# Fitting a minibinder to cytochrome c oxidase subunit II

The binder covers a surface made mostly of loops on cytochrome c oxidase subunit II from Betaproteobacteria. Phenylalanine, methionine and proline side chains lie there among charged residues and exposed backbone.

Target sequence, possibly a single domain: MRRIRGGIALLGLLAGLCGGFGPAQDAVKSADKGADKEKVIKIVAQRFKYTPNEIVLKTGPPVVLEITALDFMHGFKVPDLNLRVDLPPGKPTRLRLTPEKAGVYDFLCDNFCGSGHEEMNGRIIVRD

Starting binder, 78 residues: GRLRLIALSIFRIGNRTYYQEAYRDNDTGRKEYYLYYFDARSGRYRYLTMREYRRMSRRDKRLMDRQFDEFRRRAERL

The two are predicted to dock like this:
């Protein structure tokens, strides 16, 4: 609700702000300003894909994922890293990651975005 | 600001009322879409999750898909 600026006007309330909605969601762009010298990986989210949907990282150096949703309020969830953010359309969401352990970490959209949703996923491959 | 509301749809499936909004981005002309409902138990508006969608009956999924697709087609013409 709060994350949906124009929609908030219809709903009348900024109630239910919390978590996934409202001005706190603008703060979800807790994008790390320190990304100037760190590798930035740009990801585009749209129905029904992330582009790229495969990201290769090395353990050690931090990176910033810069994720832009083009069309809809998508989600970005990485279960094995216990990470979850909303991707508000039109504005990049930034996540700073420091890969500590080699492995394959699946990510997916967990918001409903249409009948083709089950194919909206990807993976982060971390190598030594 | 950046967004202008261009379309709104309200529909009910079961005991839940859903809201769909479409905005035009004034800078790019691109359209941005939202789908949410009011959860009376938590007192909050929530986006529909895939977990929730998967738990819907086949009939309710068809209704949701129809409303979602029809709204998107309508808003794309605006």
């Amino acid at each position: 609700m709060r994350r949906i600026r124009g929609g908030i006007a219809l709903l009348g309330l900024l109630a239910g702000l919390c978590g996934g909605f409202g001005p706190a969601q603008d703060a979800v762009k807790s994008a790390d300003k320190g990304a100037d010298k760190e590798k930035v990986i740009k990801i585009v989210a749209q129905r029904f894909k992330y582009t790229p949907n495969e990201i290769v990282l090395k353990t050690g150096p931090p990176v910033v994922l810069e994720i832009t949703a083009l069309d809809f309020m998508h989600g970005f969830k990485v279960p094995d890293l216990n990470l979850r953010v909303d991707l508000p359309p039109g504005k990049p969401t930034r996540l700073r990651l420091t890969p500590e352990k080699a492995g394959v970490y699946d990510f997916l959209c967990d918001n409903f975005c249409g009948s083709g949703h089950e194919e909206m996923n990807g993976r982060i491959i971390v190598r030594d | 600001g950046r967004l202008r509301l261009i379309a709104l749809s309200i529909f009910r499936i079961g005991n839940r009322t859903y809201y769909q909004e479409a905005y035009r981005d004034n800078d790019t002309g691109r359209k941005e879409y939202y789908l949410y409902y009011f959860d009376a138990r938590s007192g909050r508006y929530r986006y529909l999750t895939m977990r929730e969608y998967r738990r819907m009956s086949r009939r309710d999924k068809r209704l949701m898909d129809r409303q979602f697709d029809e709204f998107r087609r309508r808003a794309e013409r605006l």

The structures are computed, and every effect on binding comes from calculation rather than experiment.

At the outset, binder strand 3 runs along target D71, F72 and M73, while binder L35, L48, M50, Y53, M64 and F68 gather around target F112. Mutations always refer to the binder. Each design is built from and compared with the current lead, initially the starting sequence, and its mutations carry forward only if it takes the lead.

## Strand 3 and the helices

What happens with L35P/M50Q?

Prediction: The design underperforms in silico by a wide margin. L35 on strand 3 had touched target F72 and F112, and M50 in helix 1 had lain against target D110, N111, F112 and H117. The mutant cannot be placed reliably. Proline may disrupt the strand, and glutamine may be too polar for methionine's site.

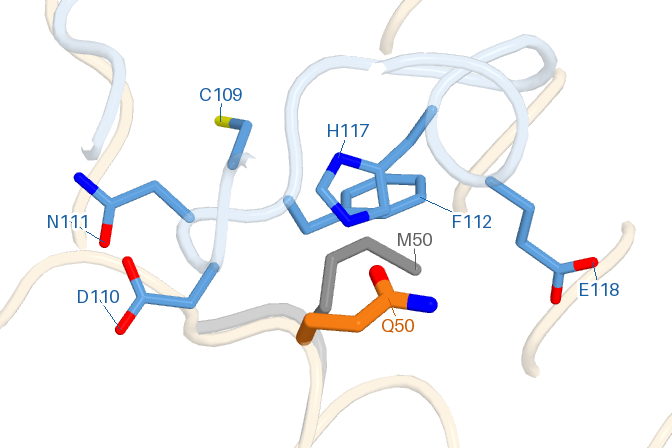
M50Q near target D110, N111, F112 and H117, with the old side chain gray, the new one orange and target residues blue. Here and below, any dashes link polar atoms that lie close in one sampled model; the text counts only contacts that most of the models share.

How does Y34L/M50N fare?

Prediction: It also underperforms badly in silico, with no dependable binding arrangement. Leucine replaces a strand 3 ring that met target M73 and P89, and asparagine makes position 50 shorter and polar. Losing methionine's nonpolar reach could explain both results so far, though neither design isolates it.

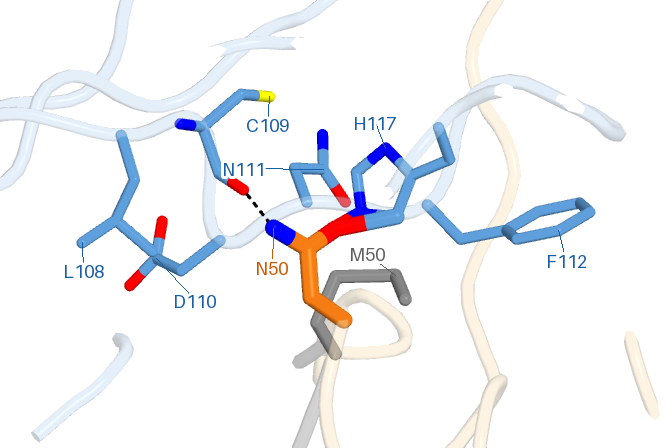
M50N with target D110, N111, F112 and H117.

What about Y33F/R72V?

Prediction: This pair outperforms the start in silico and becomes the current lead. In helix 2, R72 had formed a salt bridge with target D71 but sat near the like charge of target R47. Valine touches that arginine without repulsion, a plausible benefit. The binder repositions, and its D69 gains a hydrogen bond to the target S115 backbone. On strand 3, F33 keeps the backbone bond to target D71 but loses the links to target M73 and F72.

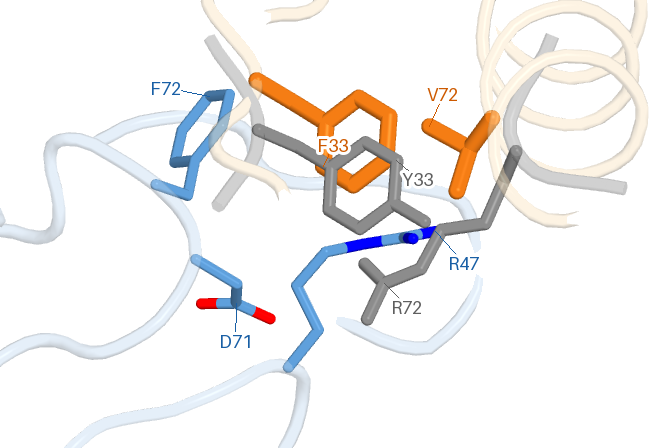
Y33F/R72V beside target R47, D71 and F72.

Where does K31L/D69S leave the design?

Prediction: Behind the current lead, which it underperforms in silico. Position 31 on strand 3 only grazes target L70 and D71 either way. In helix 2, D69 had paired with target R47 and hydrogen-bonded to target S115, whereas serine holds neither and the binder shifts. The missing negative charge is the likelier cause.

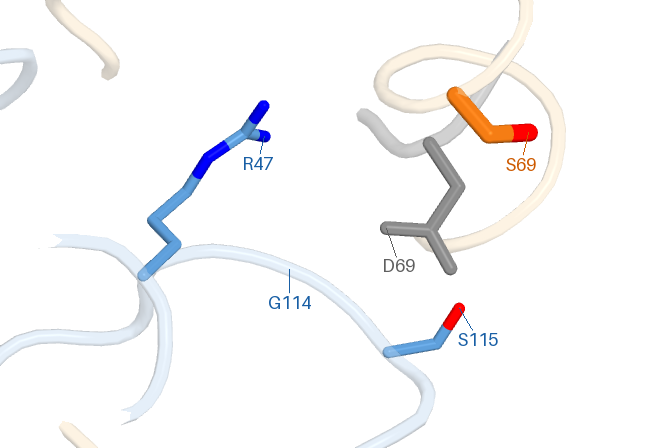
D69S near target R47, G114 and S115.

## The sheet and its margins

What follows from L5F/Y45M?

Prediction: The design underperforms in silico. Position 5 on strand 1 makes no lasting contact before or after. On strand 4, M45 reaches target I4 where tyrosine had no stable partner, but the binder moves and its D69 loses the bond to the target S115 backbone. The new nonpolar contact apparently fails to compensate.

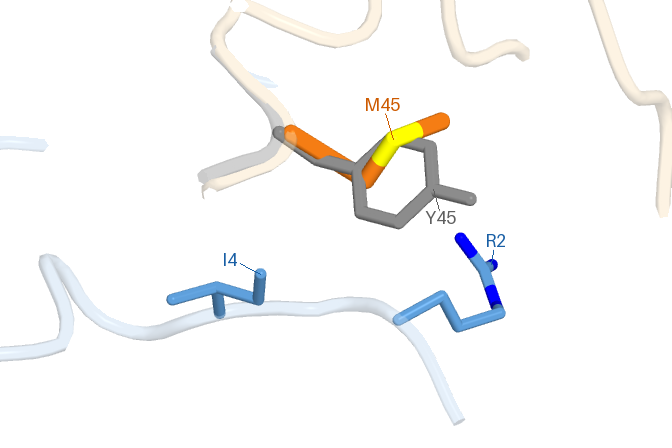
Y45M near target R2 and I4, with the old binder superimposed on the new pose.

How about A7V/S9A/F33I?

Prediction: In silico, these mutations underperform the current lead. Strand 1 positions 7 and 9 remain outside the interface. I33 keeps the backbone bond to target D71 and adds contact with target F72, yet binder D69 again releases the target S115 backbone. Position 33 may prefer a ring, or the strand 1 mutations may disturb the fold.

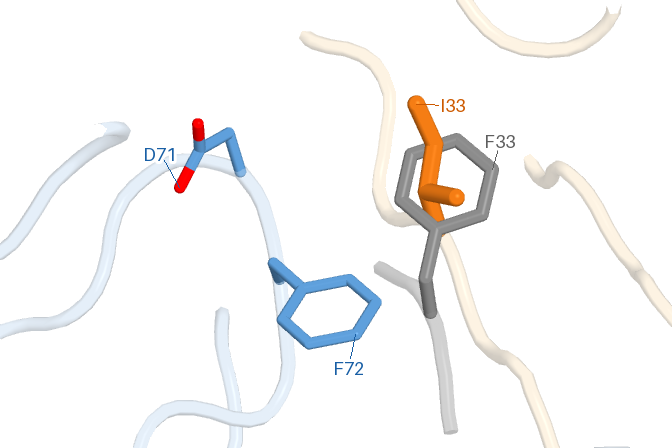
F33I beside target D71 and F72.

What does Y34E/Y45I/L48A do?

Prediction: It runs about level in silico, so the current lead stays. As the binder shifts, E34 trades tyrosine's faint contacts with target F72, M73 and P89 for a salt bridge to target R2. I45 brushes target R2 and R5. In the loop after strand 4, A48 loses leucine's side-chain contact with target F112 but retains the backbone hydrogen bond. Gains and losses may cancel.

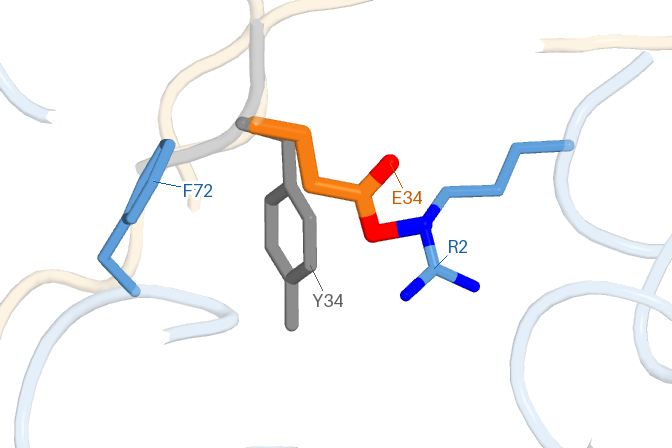
Y34E with target R2 and F72, the old binder overlaid on the new pose.

And L8R/D69R?

Prediction: This combination underperforms in silico. Position 8 on strand 1 loses a marginal contact with target R3. Reversing the charge at 69 removes the salt bridge to target R47 and the hydrogen bonds to target S115. The shifted binder also brings its R51 near the like charge of target K77. As with serine, the result suggests that an acid suits position 69.

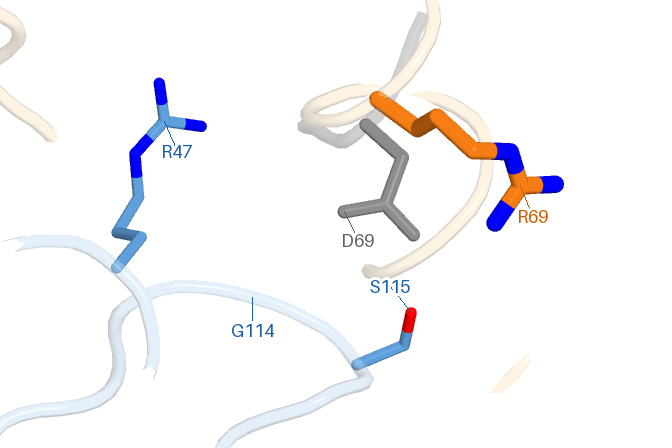
D69R near target R47, G114 and S115.

What comes of A7L/Y23M?

Prediction: It underperforms heavily in silico. Neither position 7 on strand 1 nor position 23 on strand 2 holds the target, before or after, although the binder settles differently. The contacts do not explain the loss; an effect on the binder's own fold is possible.

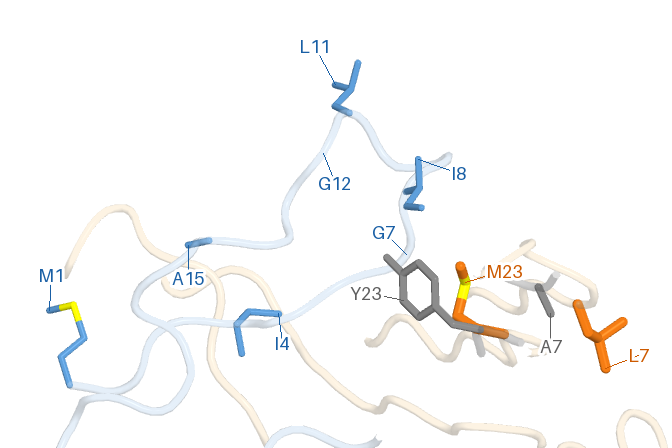
A7L/Y23M with target residues including I4, I8 and L11.

How does R4E/E32Y compare?

Prediction: It outperforms the current lead in silico and replaces it. Position 4 on strand 1 stays off the interface. On strand 3, E32 had touched only target P89, while tyrosine spreads across target L70, P89 and G90. A flat ring probably suits this largely nonpolar patch better than a carboxylate.

Binder F33 also regains its backbone bond to target M73, and binder F68 takes over from V72 against target R47. Binder D69 loses its bond to the target S115 backbone, so that bond is evidently not essential.

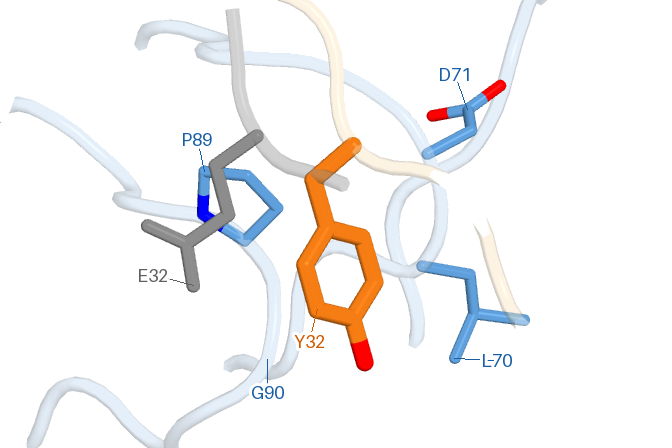
E32Y with target L70, D71, P89 and G90.

## Around target F112 and M73

What is the effect of R44Y/F68L?

Prediction: The design roughly ties in silico, and the current lead stands. F68 in helix 2 had touched target R47, F72, F112, C113 and G114. The smaller leucine keeps target F72, F112 and C113. Meanwhile, Y44 on strand 4 finds target R3, and binder D69 pairs with target R47, perhaps making up the difference.

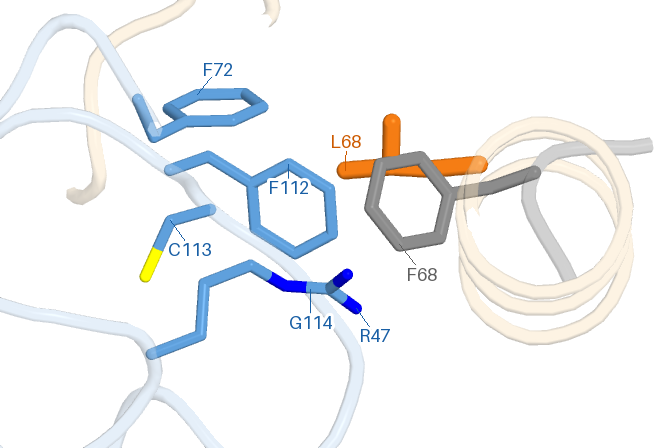
F68L among target R47, F72, F112, C113 and G114.

What about R44L/L48Y/F68I?

Prediction: This trio underperforms in silico. I68 retains only target F112, a contact that binder L35 now loses. Y48 keeps leucine's backbone bond and side-chain contact with that ring, and L44 reaches target R3. Salt bridges form from binder R54 to target E118 and from binder D69 to target R47. Poorer packing around target F112 may outweigh them, but no single mutation can be blamed.

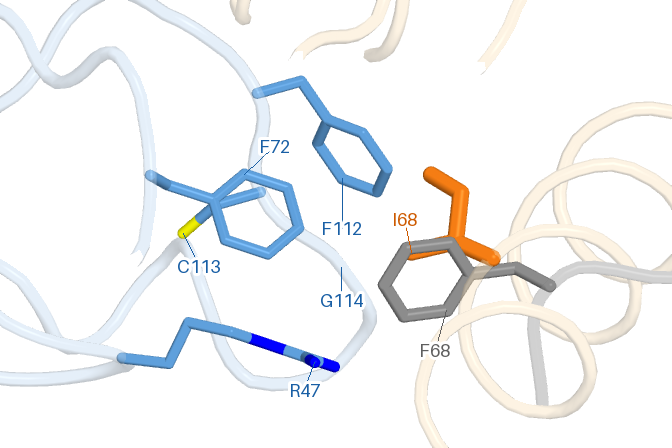
F68I with target R47, F72, F112, C113 and G114.

How does Y34N/Y47I turn out?

Prediction: It underperforms the current lead in silico. Both tyrosines had rested against target M73, and Y34 also against target P89. On strand 4, I47 keeps target M73 and adds target N111, but N34 merely skims target F72. The binder moves, and its F33 loses the backbone bond to target M73. The two rings may help hold strand 3 in place.

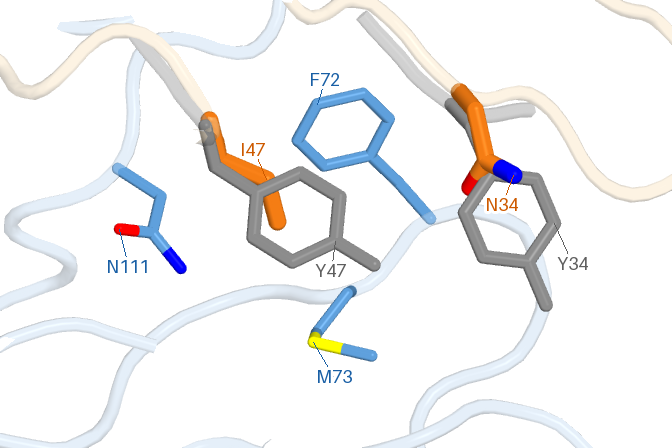
Y34N/Y47I near target F72, M73 and N111, with the old binder superimposed on the new pose.

What happens when Y47H/Y53W is introduced?

Prediction: The design underperforms sharply in silico. H47 still touches target M73, and W53 in helix 1 still touches target F112, as the tyrosines did. However, the binder shifts and its F33 loses the backbone bond to target M73. Both replacements are aromatic, so ring size or polarity may matter here.

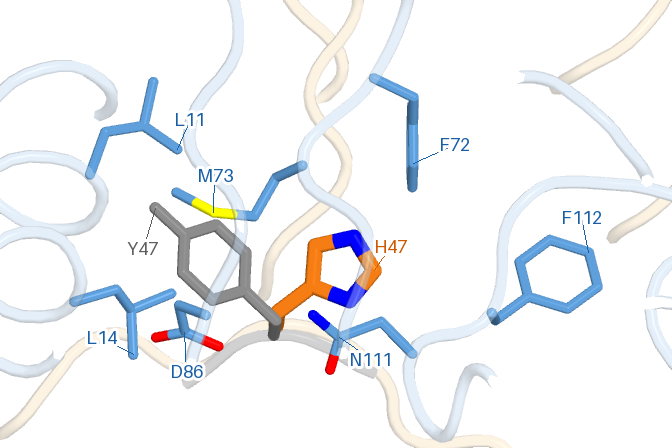
Y47H with target residues including M73, D86 and N111.

Where does Y45H/Y53I land?

Prediction: Far behind, underperforming in silico with no trustworthy placement on the target. In the current lead, Y45 touches target I8 and Y53 touches target F112. Histidine is more polar than tyrosine, and isoleucine lacks its flat face. Position 45 accepted isoleucine in an earlier combination, which casts more suspicion on position 53.

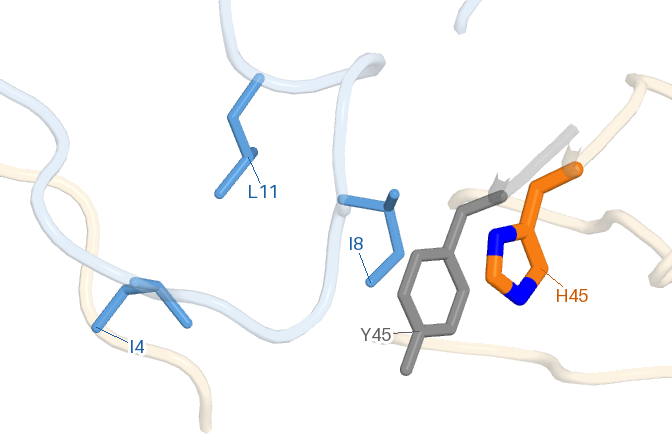
Y45H beside target I4, I8 and L11.

What of R30E/Y47K/Y53S?

Prediction: It underperforms severely in silico, and its position on the target is uncertain. R30 on strand 3 had only lightly touched target L70. The other mutations replace the rings against target M73 and F112 with a charged chain and a small polar group, probably poor partners for those nonpolar residues.

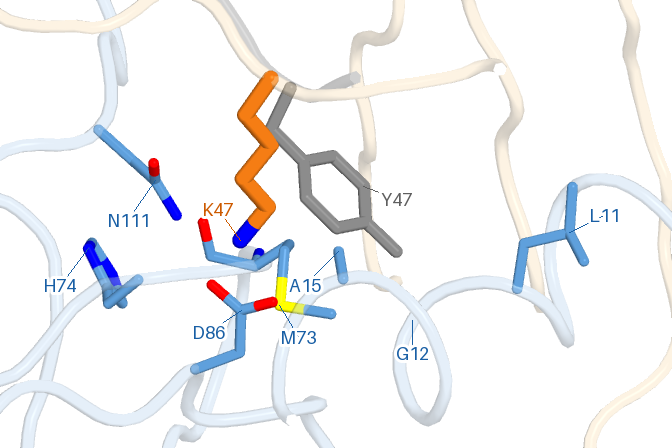
Y47K near target M73, D86 and N111, with the variant laid over the earlier design's pose.

How does G1D/L48F/D69E perform?

Prediction: It outperforms in silico, becoming the current lead. Position 1 stays clear of the target. F48 preserves leucine's backbone bond and side-chain contact with target F112, now offering an aromatic face. D69 had no stable partner in the preceding lead, whereas the longer glutamate forms a salt bridge with target R47. Binder R30 also settles against target L70. Either the ring or the longer acid could supply the gain.

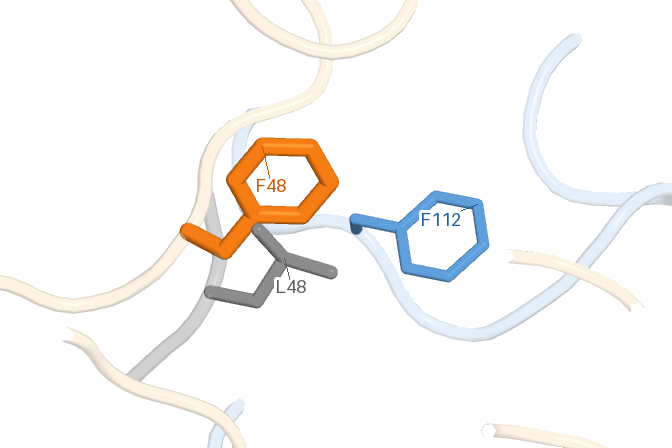
L48F beside target F112.

What does F33Y/F68V bring?

Prediction: Little changes in silico, and the current lead is kept. Y33 matches phenylalanine's backbone bonds to target D71 and M73 and its contact with target F72. V68 keeps only target F72, but binder R30 hydrogen-bonds to the target L70 backbone and binder R54 pairs with target E119. These polar additions may offset the lost packing.

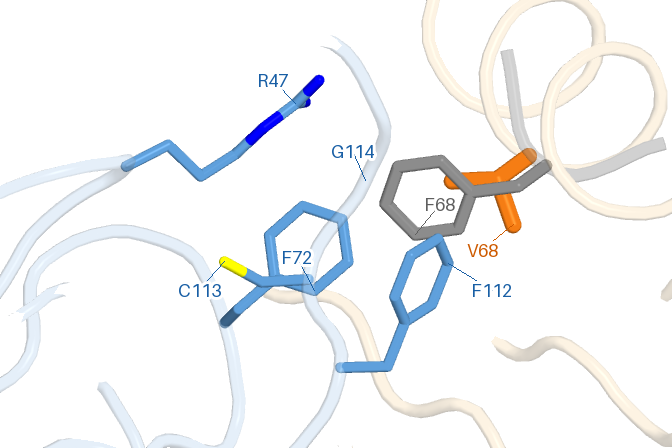
F68V among target R47, F72, F112, C113 and G114.

## The whole interface

The best design carries G1D/R4E/E32Y/Y33F/L48F/D69E/R72V. It outperforms the start in silico by a large margin, and its interface is predicted with confidence.

Final sequence: DRLELIALSIFRIGNRTYYQEAYRDNDTGRKYFYLYYFDARSGRYRYFTMREYRRMSRRDKRLMDRQFEEFVRRAERL

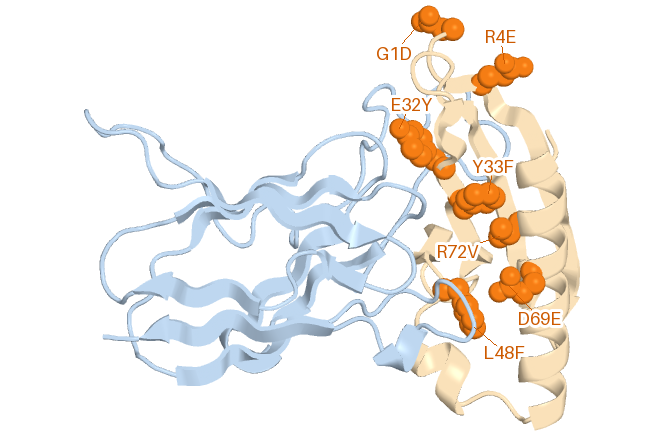
The final complex, with the target pale blue, the binder pale orange and side chains that differ from the start as orange spheres.

The predictions favor a binder that surrounds target F112 with nonpolar side chains, here L35, F48, M50, Y53, M64 and F68. Backbone hydrogen bonds anchor binder 33 to target D71 and M73, binder 48 to target F112, and binder 50 to target D110.

They also favor aromatic residues along the sheet: tyrosine at 32 over target L70, P89 and G90, phenylalanine or tyrosine at 33 against target F72, and tyrosines at 34 and 47 against target M73. Near target R47, they prefer an acid at binder 69 and an uncharged residue at 72. Binder R54 adds a salt bridge to target E118.

Binder positions 48 and 68 accept smaller nonpolar residues in some combinations. The predictions argue against polar replacements for M50, proline at 35, serine or arginine at 69, and replacing Y47 or Y53. Because every design changes several residues at once, these preferences remain inferences about individual positions.